Engineer: The target is a DUF2642 domain-containing protein from Beijerinckiaceae.

Target sequence: MSDKDAVMKGLLEKLVSKAKNAHRDTKITTIAGATQIISGHSVQDQEIDIGEVSISWTDGTRTFLIPYSSIDHILMV

Starting minibinder: MSEKEIEEKLEKVREIYRKEYGEEDLSKILRIARIQLEAVAEGHEPEEAIVFRDPTEELLEIAERGVKEVLNN

Co-folded model of the target and the binder:
């Protein structure tokens, strides 16, 4: 795990916690321009795992995984 | 807020920090500030965006501060 990954992990933990407490979605935009959304309004359990090199979560049906190296920016919407 | 207005506000952010930061750090601050201004154009607060391509918590907060100052002036 690089120092950049550790910084990214900490920033992501802060944002996800804030978005969850505010019941707002988190929009992740990749370097390629694709977007993924972690719902802040879901009534289903989300298992958000902020790991050493990637974030993963589930919407109850599918599991998503995004490496920090592919993330351009994150927006709480 | 239009793309032209975003560019104008970015220049104001550049002027706030131009003498305080070297070109590398200034470039990072301005990239973050652009994303924050684009979020504001969509009706969000500047602190609701985080840039990971060059992530430091300090630069994120510096950009946020500059954007908020420009938006209030």
């Amino acid at each position: 795990m690089s120092d950049k990954d550790a910084v990214m992990k900490g920033l992501l933990e802060k944002l996800v916690s804030k978005a969850k407490n505010a019941h707002r979605d988190t929009k992740i935009t990749t370097i390629a321009g694709a977007t993924q959304i972690i719902s802040g309004h879901s009534v289903q359990d989300q298992e958000i795992d902020i790991g050493e090199v990637s974030i993963s979560w589930t919407d109850g049906t599918r599991t998503f995984l995004i490496p920090y190296s592919s993330i351009d920016h994150i927006l709480m919407v | 807020m239009s793309e032209k207005e975003i560019e104008e506000k970015l220049e104001k952010v550049r002027e706030i920090y131009r003498k305080e930061y070297g070109e590398e750090d200034l470039s990072k601050i301005l990239r973050i500030a652009r994303i924050q201004l684009e979020a504001v154009a969509e009706g969000h607060e500047p602190e609701e965006a985080i840039v990971f391509r060059d992530p430091t918590e300090e630069l994120l907060e510096i950009a946020e501060r500059g954007v908020k100052e420009v938006l209030n002036n």

Analyst: Every structure and binding outcome here is predicted rather than measured.

Engineer: What does I50R do in the binder's strand?

Analyst: Predicted affinity falls. The isoleucine rests against target L11 and L15 and forms a backbone hydrogen bond with target I74. With arginine, no reliable binding pose emerges, probably because a charge suits this hydrophobic patch poorly. The starting design remains the parent sequence, on which the next edits are made.

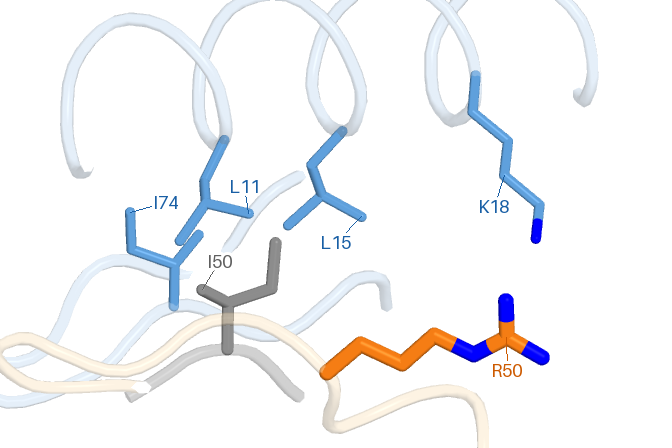
Binder edit I50R is shown with the old side chain gray, the new one orange, and target L11, L15, K18 and I74 blue. Only one of the repeated predictions is pictured each time, with dashes for its possible hydrogen bonds; the description keeps to bonds found in a majority of the models.

Engineer: What about I16L/F52L, in the first helix and the loop after the strand?

Analyst: The predicted effect is positive, and this becomes the parent sequence. Binder position 16 has no lasting target contact either way. L52 keeps phenylalanine's packing against target M8, L11, I71 and I74 and its backbone bond to D72, but loses L12. Binder I50 gains packing against target I74. The smaller leucine may let the strand settle closer, though neither edit is tested alone.

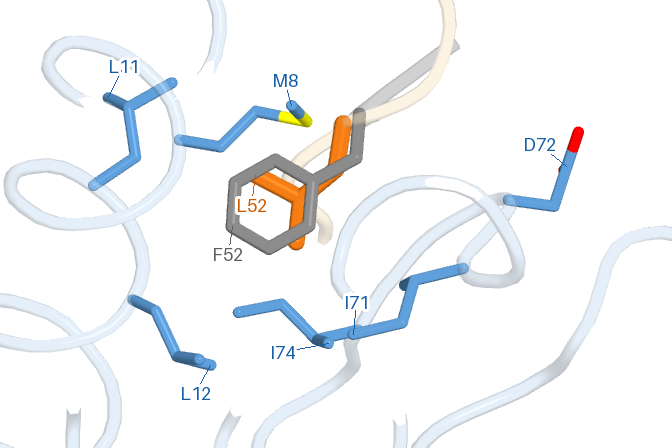
Binder edit F52L is shown among target M8, L11, L12, I71, D72 and I74.

Engineer: And I35K/R53Q, in the second helix and that same loop?

Analyst: Predicted affinity decreases sharply, so both are dropped. Binder I35 lies against target H73, while binder R53 touches target I31 and holds D72 through packing, a backbone bond and a salt bridge. The variant cannot be placed with confidence. Losing either the hydrophobic contact or the charge pair could be responsible.

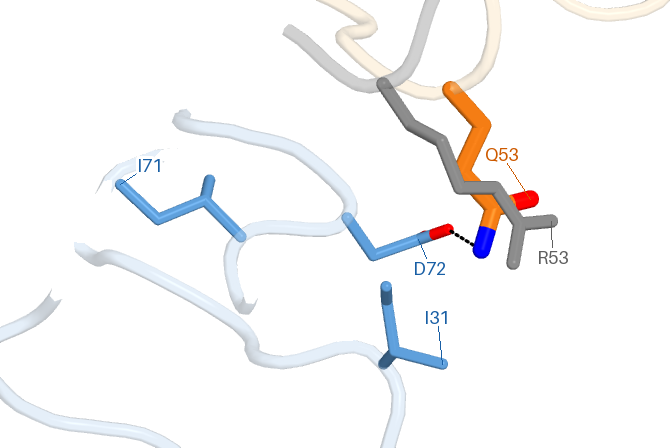
Binder edit R53Q is shown with target I31, I71 and D72.

Engineer: How does E48G/P55R fare, in the loops flanking the strand?

Analyst: Its predicted effect is negative, and the parent sequence stays. Binder E48 forms a salt bridge with target R24, plus packing and a backbone bond with M76. Binder P55 touches target V7 and M8. The variant's pose is uncertain. Glycine removes the acid and arginine puts charge near hydrophobic residues, so either might hurt.

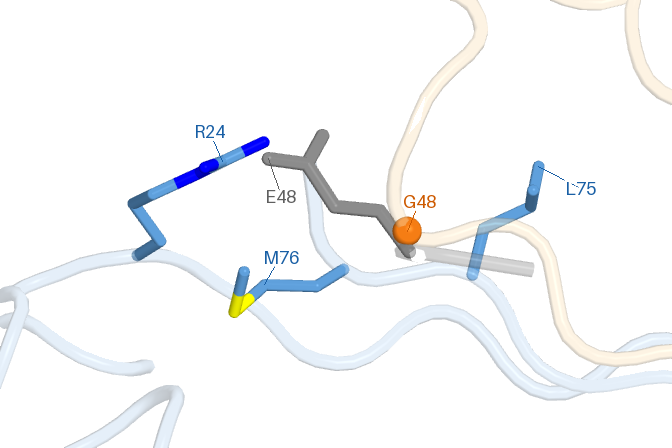
Binder edit E48G is shown beside target R24, L75 and M76.

Engineer: What happens with R65K, in the third helix?

Analyst: Predicted affinity is essentially unchanged, and the edit is not kept. Neither side chain steadily contacts the target, and both are positive, which may explain the tolerance. Binder L52 picks up target L12 without evident benefit.

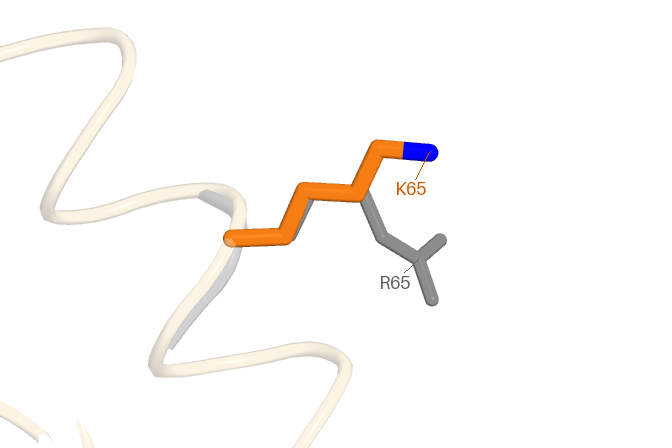
Binder edit R65K is shown with no target residue near enough to draw.

Engineer: And I50L, back in the strand?

Analyst: Predicted affinity decreases, so isoleucine stays. It fits against target L11, L15 and I74, whereas leucine yields no dependable pose in this parent sequence. Both are hydrophobic and similar in size, and the contacts don't explain the loss.

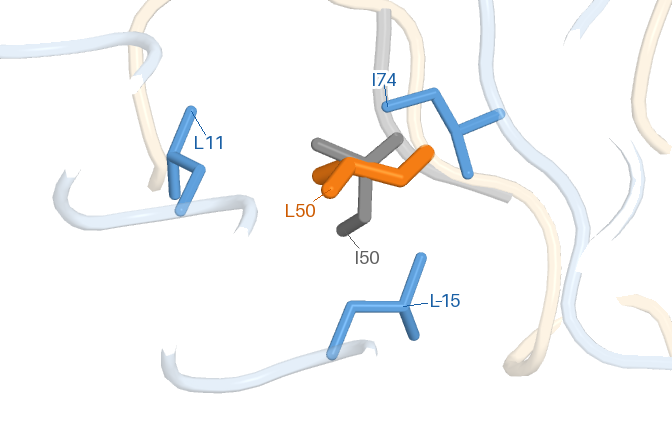
Binder edit I50L is shown against target L11, L15 and I74.

Engineer: What about A39W/L52F, which changes the second helix and restores the loop's phenylalanine?

Analyst: The predicted effect is strongly negative, and neither is kept. Binder A39 only grazes target L75, and binder L52 nestles among target M8, L11, I71 and I74. No convincing complex is predicted afterward. Since the starting design docks with F52, crowding by tryptophan is a reasonable suspicion, but it is not isolated.

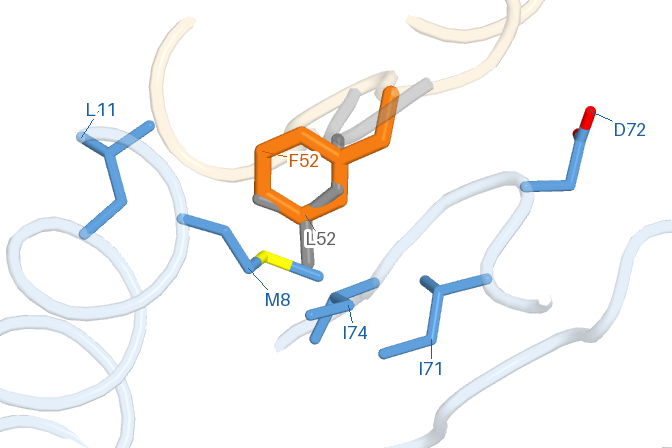
Binder edit L52F is shown with target M8, L11, I71, D72 and I74.

Engineer: How do the loop edits H44V/L52N turn out?

Analyst: Predicted affinity falls steeply, leaving the parent sequence in place. Binder H44 leans on target L75 and V77, and binder L52 fills the hydrophobic site around target I71. The variant has no trustworthy pose. Polar asparagine may be costly to bury, and valine may lack histidine's reach.

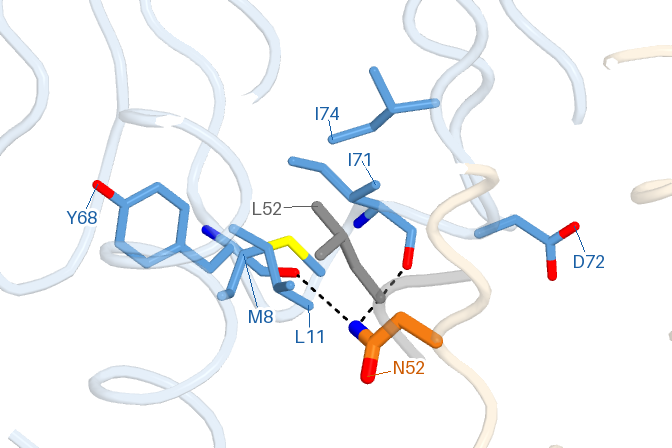
Binder edit L52N is shown among target M8, L11, Y68, I71, D72 and I74.

Engineer: And H44W/P55V, in those same loops?

Analyst: Here the predicted effect is negative, so both are discarded. Binder H44's contacts with target L75 and V77, and binder P55's with target V7 and M8, give way to an uncertain pose. Tryptophan could be too bulky, but its effect cannot be separated from valine's.

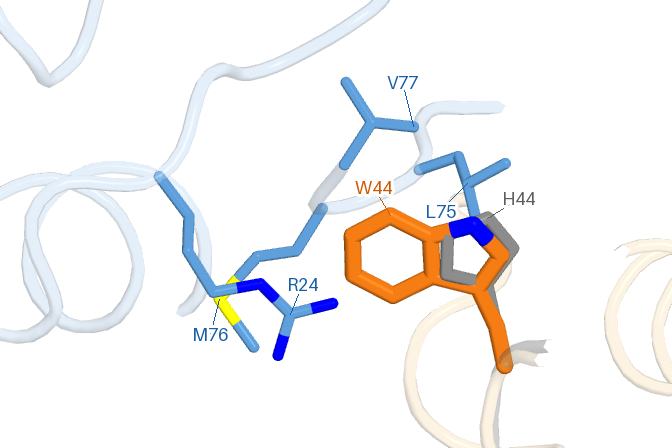
Binder edit H44W is laid onto the earlier design's pose beside target R24, L75, M76 and V77.

Engineer: What does E48V do, just before the strand?

Analyst: Predicted affinity falls, and glutamate stays. The parent sequence pairs E48 with target R24 and M76, while the variant has no reliable placement. Valine, like glycine earlier, cannot form the salt bridge to R24, suggesting that the acid matters.

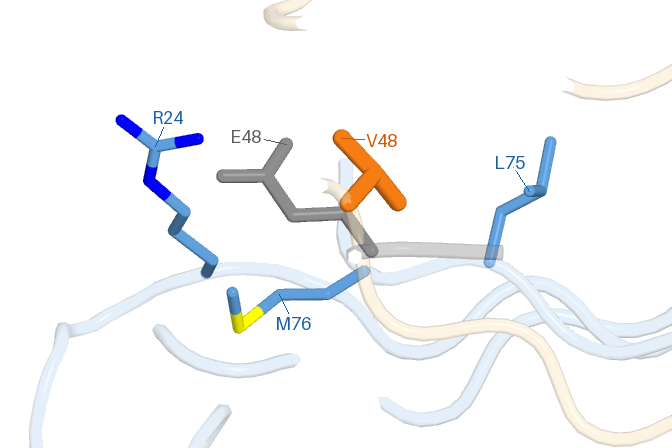
Binder edit E48V is shown near target R24, L75 and M76.

Engineer: What about L60N, in the third helix?

Analyst: Predicted affinity rises substantially, making this the parent sequence. Leucine sits against target L11, which asparagine only brushes. Binder V51 gains packing against target H73, while binder P55 loses its packing against target V7 and M8. A looser helix contact might let the strand seat better, but the contacts don't clearly explain so large a gain.

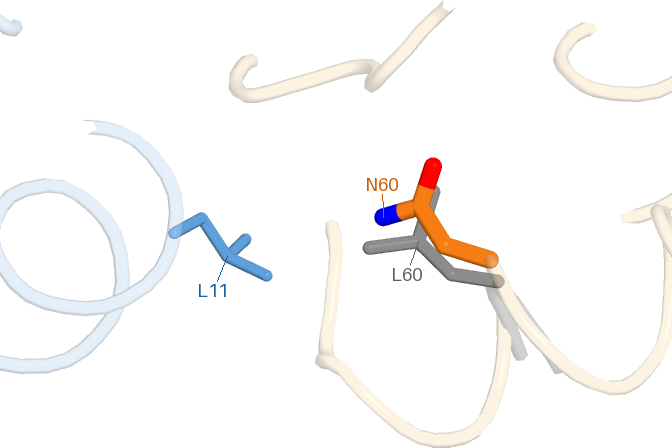
Binder edit L60N is shown beside target L11.

Engineer: How does A49T/I50H fare, with both edits in the strand?

Analyst: There is a large decrease in predicted affinity, and neither carries forward. Binder A49 skims target I74 and L75, whereas threonine packs against L75. Binder H50 keeps target L15 and the backbone bond to I74, but loses packing against L11 and I74.

Elsewhere, binder R53 gains a hydrogen bond to target S69's backbone. However, binder H44 loses its hydrogen bond to target M76, and binder E48 and L52 lose packing against target M76 and I71, respectively. Polar histidine plausibly unsettles the strand, though threonine may contribute.

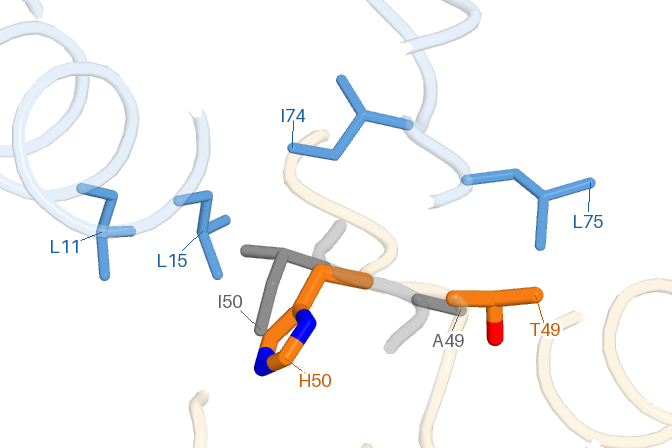
Binder edits A49T/I50H are shown with target L11, L15, I74 and L75.

Engineer: And H44V/V51L, in a loop and the strand?

Analyst: Predicted affinity falls a long way, so the parent sequence stands. Binder H44 touches target L75 and V77 and bonds to M76's backbone, while binder V51 meets target H73. The new contacts are uncertain. Valine's side chain cannot make histidine's hydrogen bond, which could matter in both H44V variants, although each includes another edit.

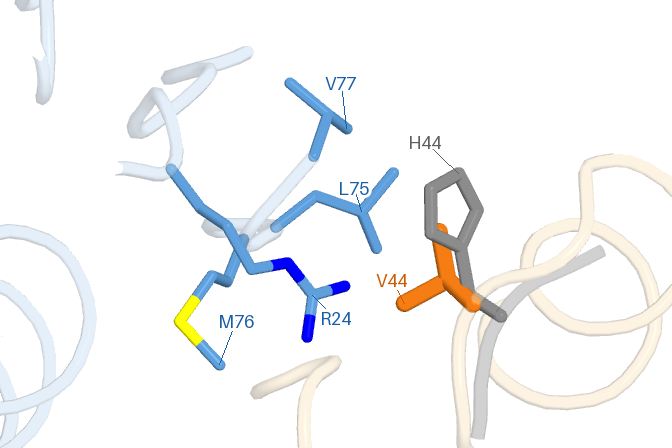
Binder edit H44V is shown near target R24, L75, M76 and V77.

Engineer: What does I50L do in the current parent sequence?

Analyst: Predicted affinity holds about level, and isoleucine is retained. Leucine preserves the packing against target L11, L15 and I74 and the backbone bond, while binder L52 gains target L12. The same edit is unfavorable without L60N, so that change appears to make the interface more tolerant.

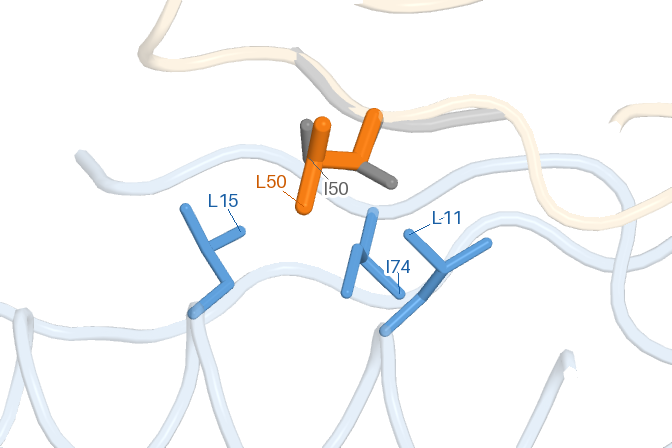
Binder edit I50L is shown alongside target L11, L15 and I74.

Engineer: What about V51P/E57Q, in the strand and third helix?

Analyst: The predicted effect is heavily negative, and both are dropped. Binder V51 contacts target H73, while binder E57 lies against target L11 and forms a salt bridge with K14. No credible pose remains. Proline may distort the strand and glutamine removes the charge, so either could account for this.

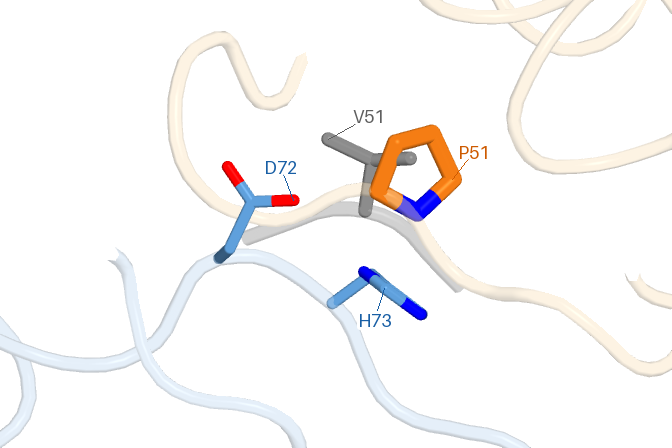
Binder edit V51P is shown beside target D72 and H73.

Engineer: And P55S, in the loop before the third helix?

Analyst: Predicted affinity increases, and serine joins the parent sequence. Both residues only graze target V7, so the contacts offer no explanation. Serine might let the loop relax.

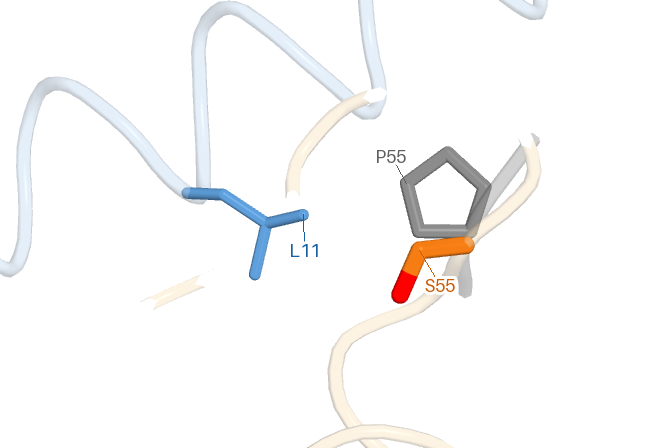
Binder edit P55S is shown near target L11.

Engineer: What happens with R31M, in the second helix?

Analyst: Predicted affinity decreases greatly, so arginine stays. It forms a salt bridge with target D72, whereas methionine makes no lasting target contact. Since this edit stands alone, the lost charge pair is the likely cause.

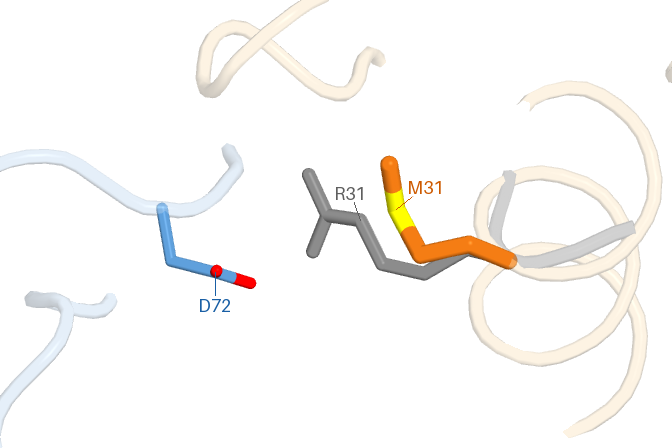
Binder edit R31M is shown with target D72.

Engineer: Which design is best overall?

Analyst: The one carrying I16L/F52L/P55S/L60N, with a confidently modelled interface and predicted affinity far above the start.

Final sequence: MSEKEIEEKLEKVRELYRKEYGEEDLSKILRIARIQLEAVAEGHEPEEAIVLRDSTEELNEIAERGVKEVLNN

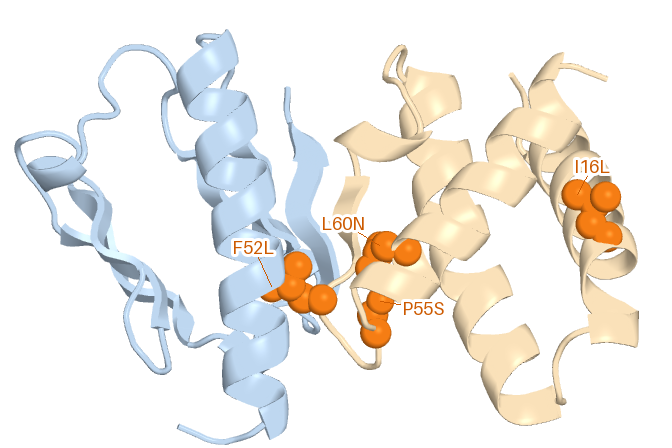
The final complex shows the target pale blue, the binder pale orange, and side chains that differ from the start as orange spheres.

Engineer: What does this target want from a binder?

Analyst: The predictions favor a binder segment, from E48 to R53, that pairs its backbone with target D72, I74 and M76. They favor aliphatic side chains at binder positions 50 and 52, against the hydrophobic surface around target M8, L11, L15 and I74. Binder I35 and V51 cover target H73, and binder H44 supplies packing and a hydrogen bond near the target's C-terminus.

Around that core, they favor complementary charges: binder R31 with target D72, binder E48 with target R24 and, less certainly, binder E57 with target K14. Serine at binder position 55 and asparagine at 60 are preferred despite making little contact.

The predictions argue against arginine at binder position 50 and against removing the charges at 31 or 48. Paired edits also suggest avoiding polar residues at 50 and 52, proline in the strand and tryptophan at 39 or 44.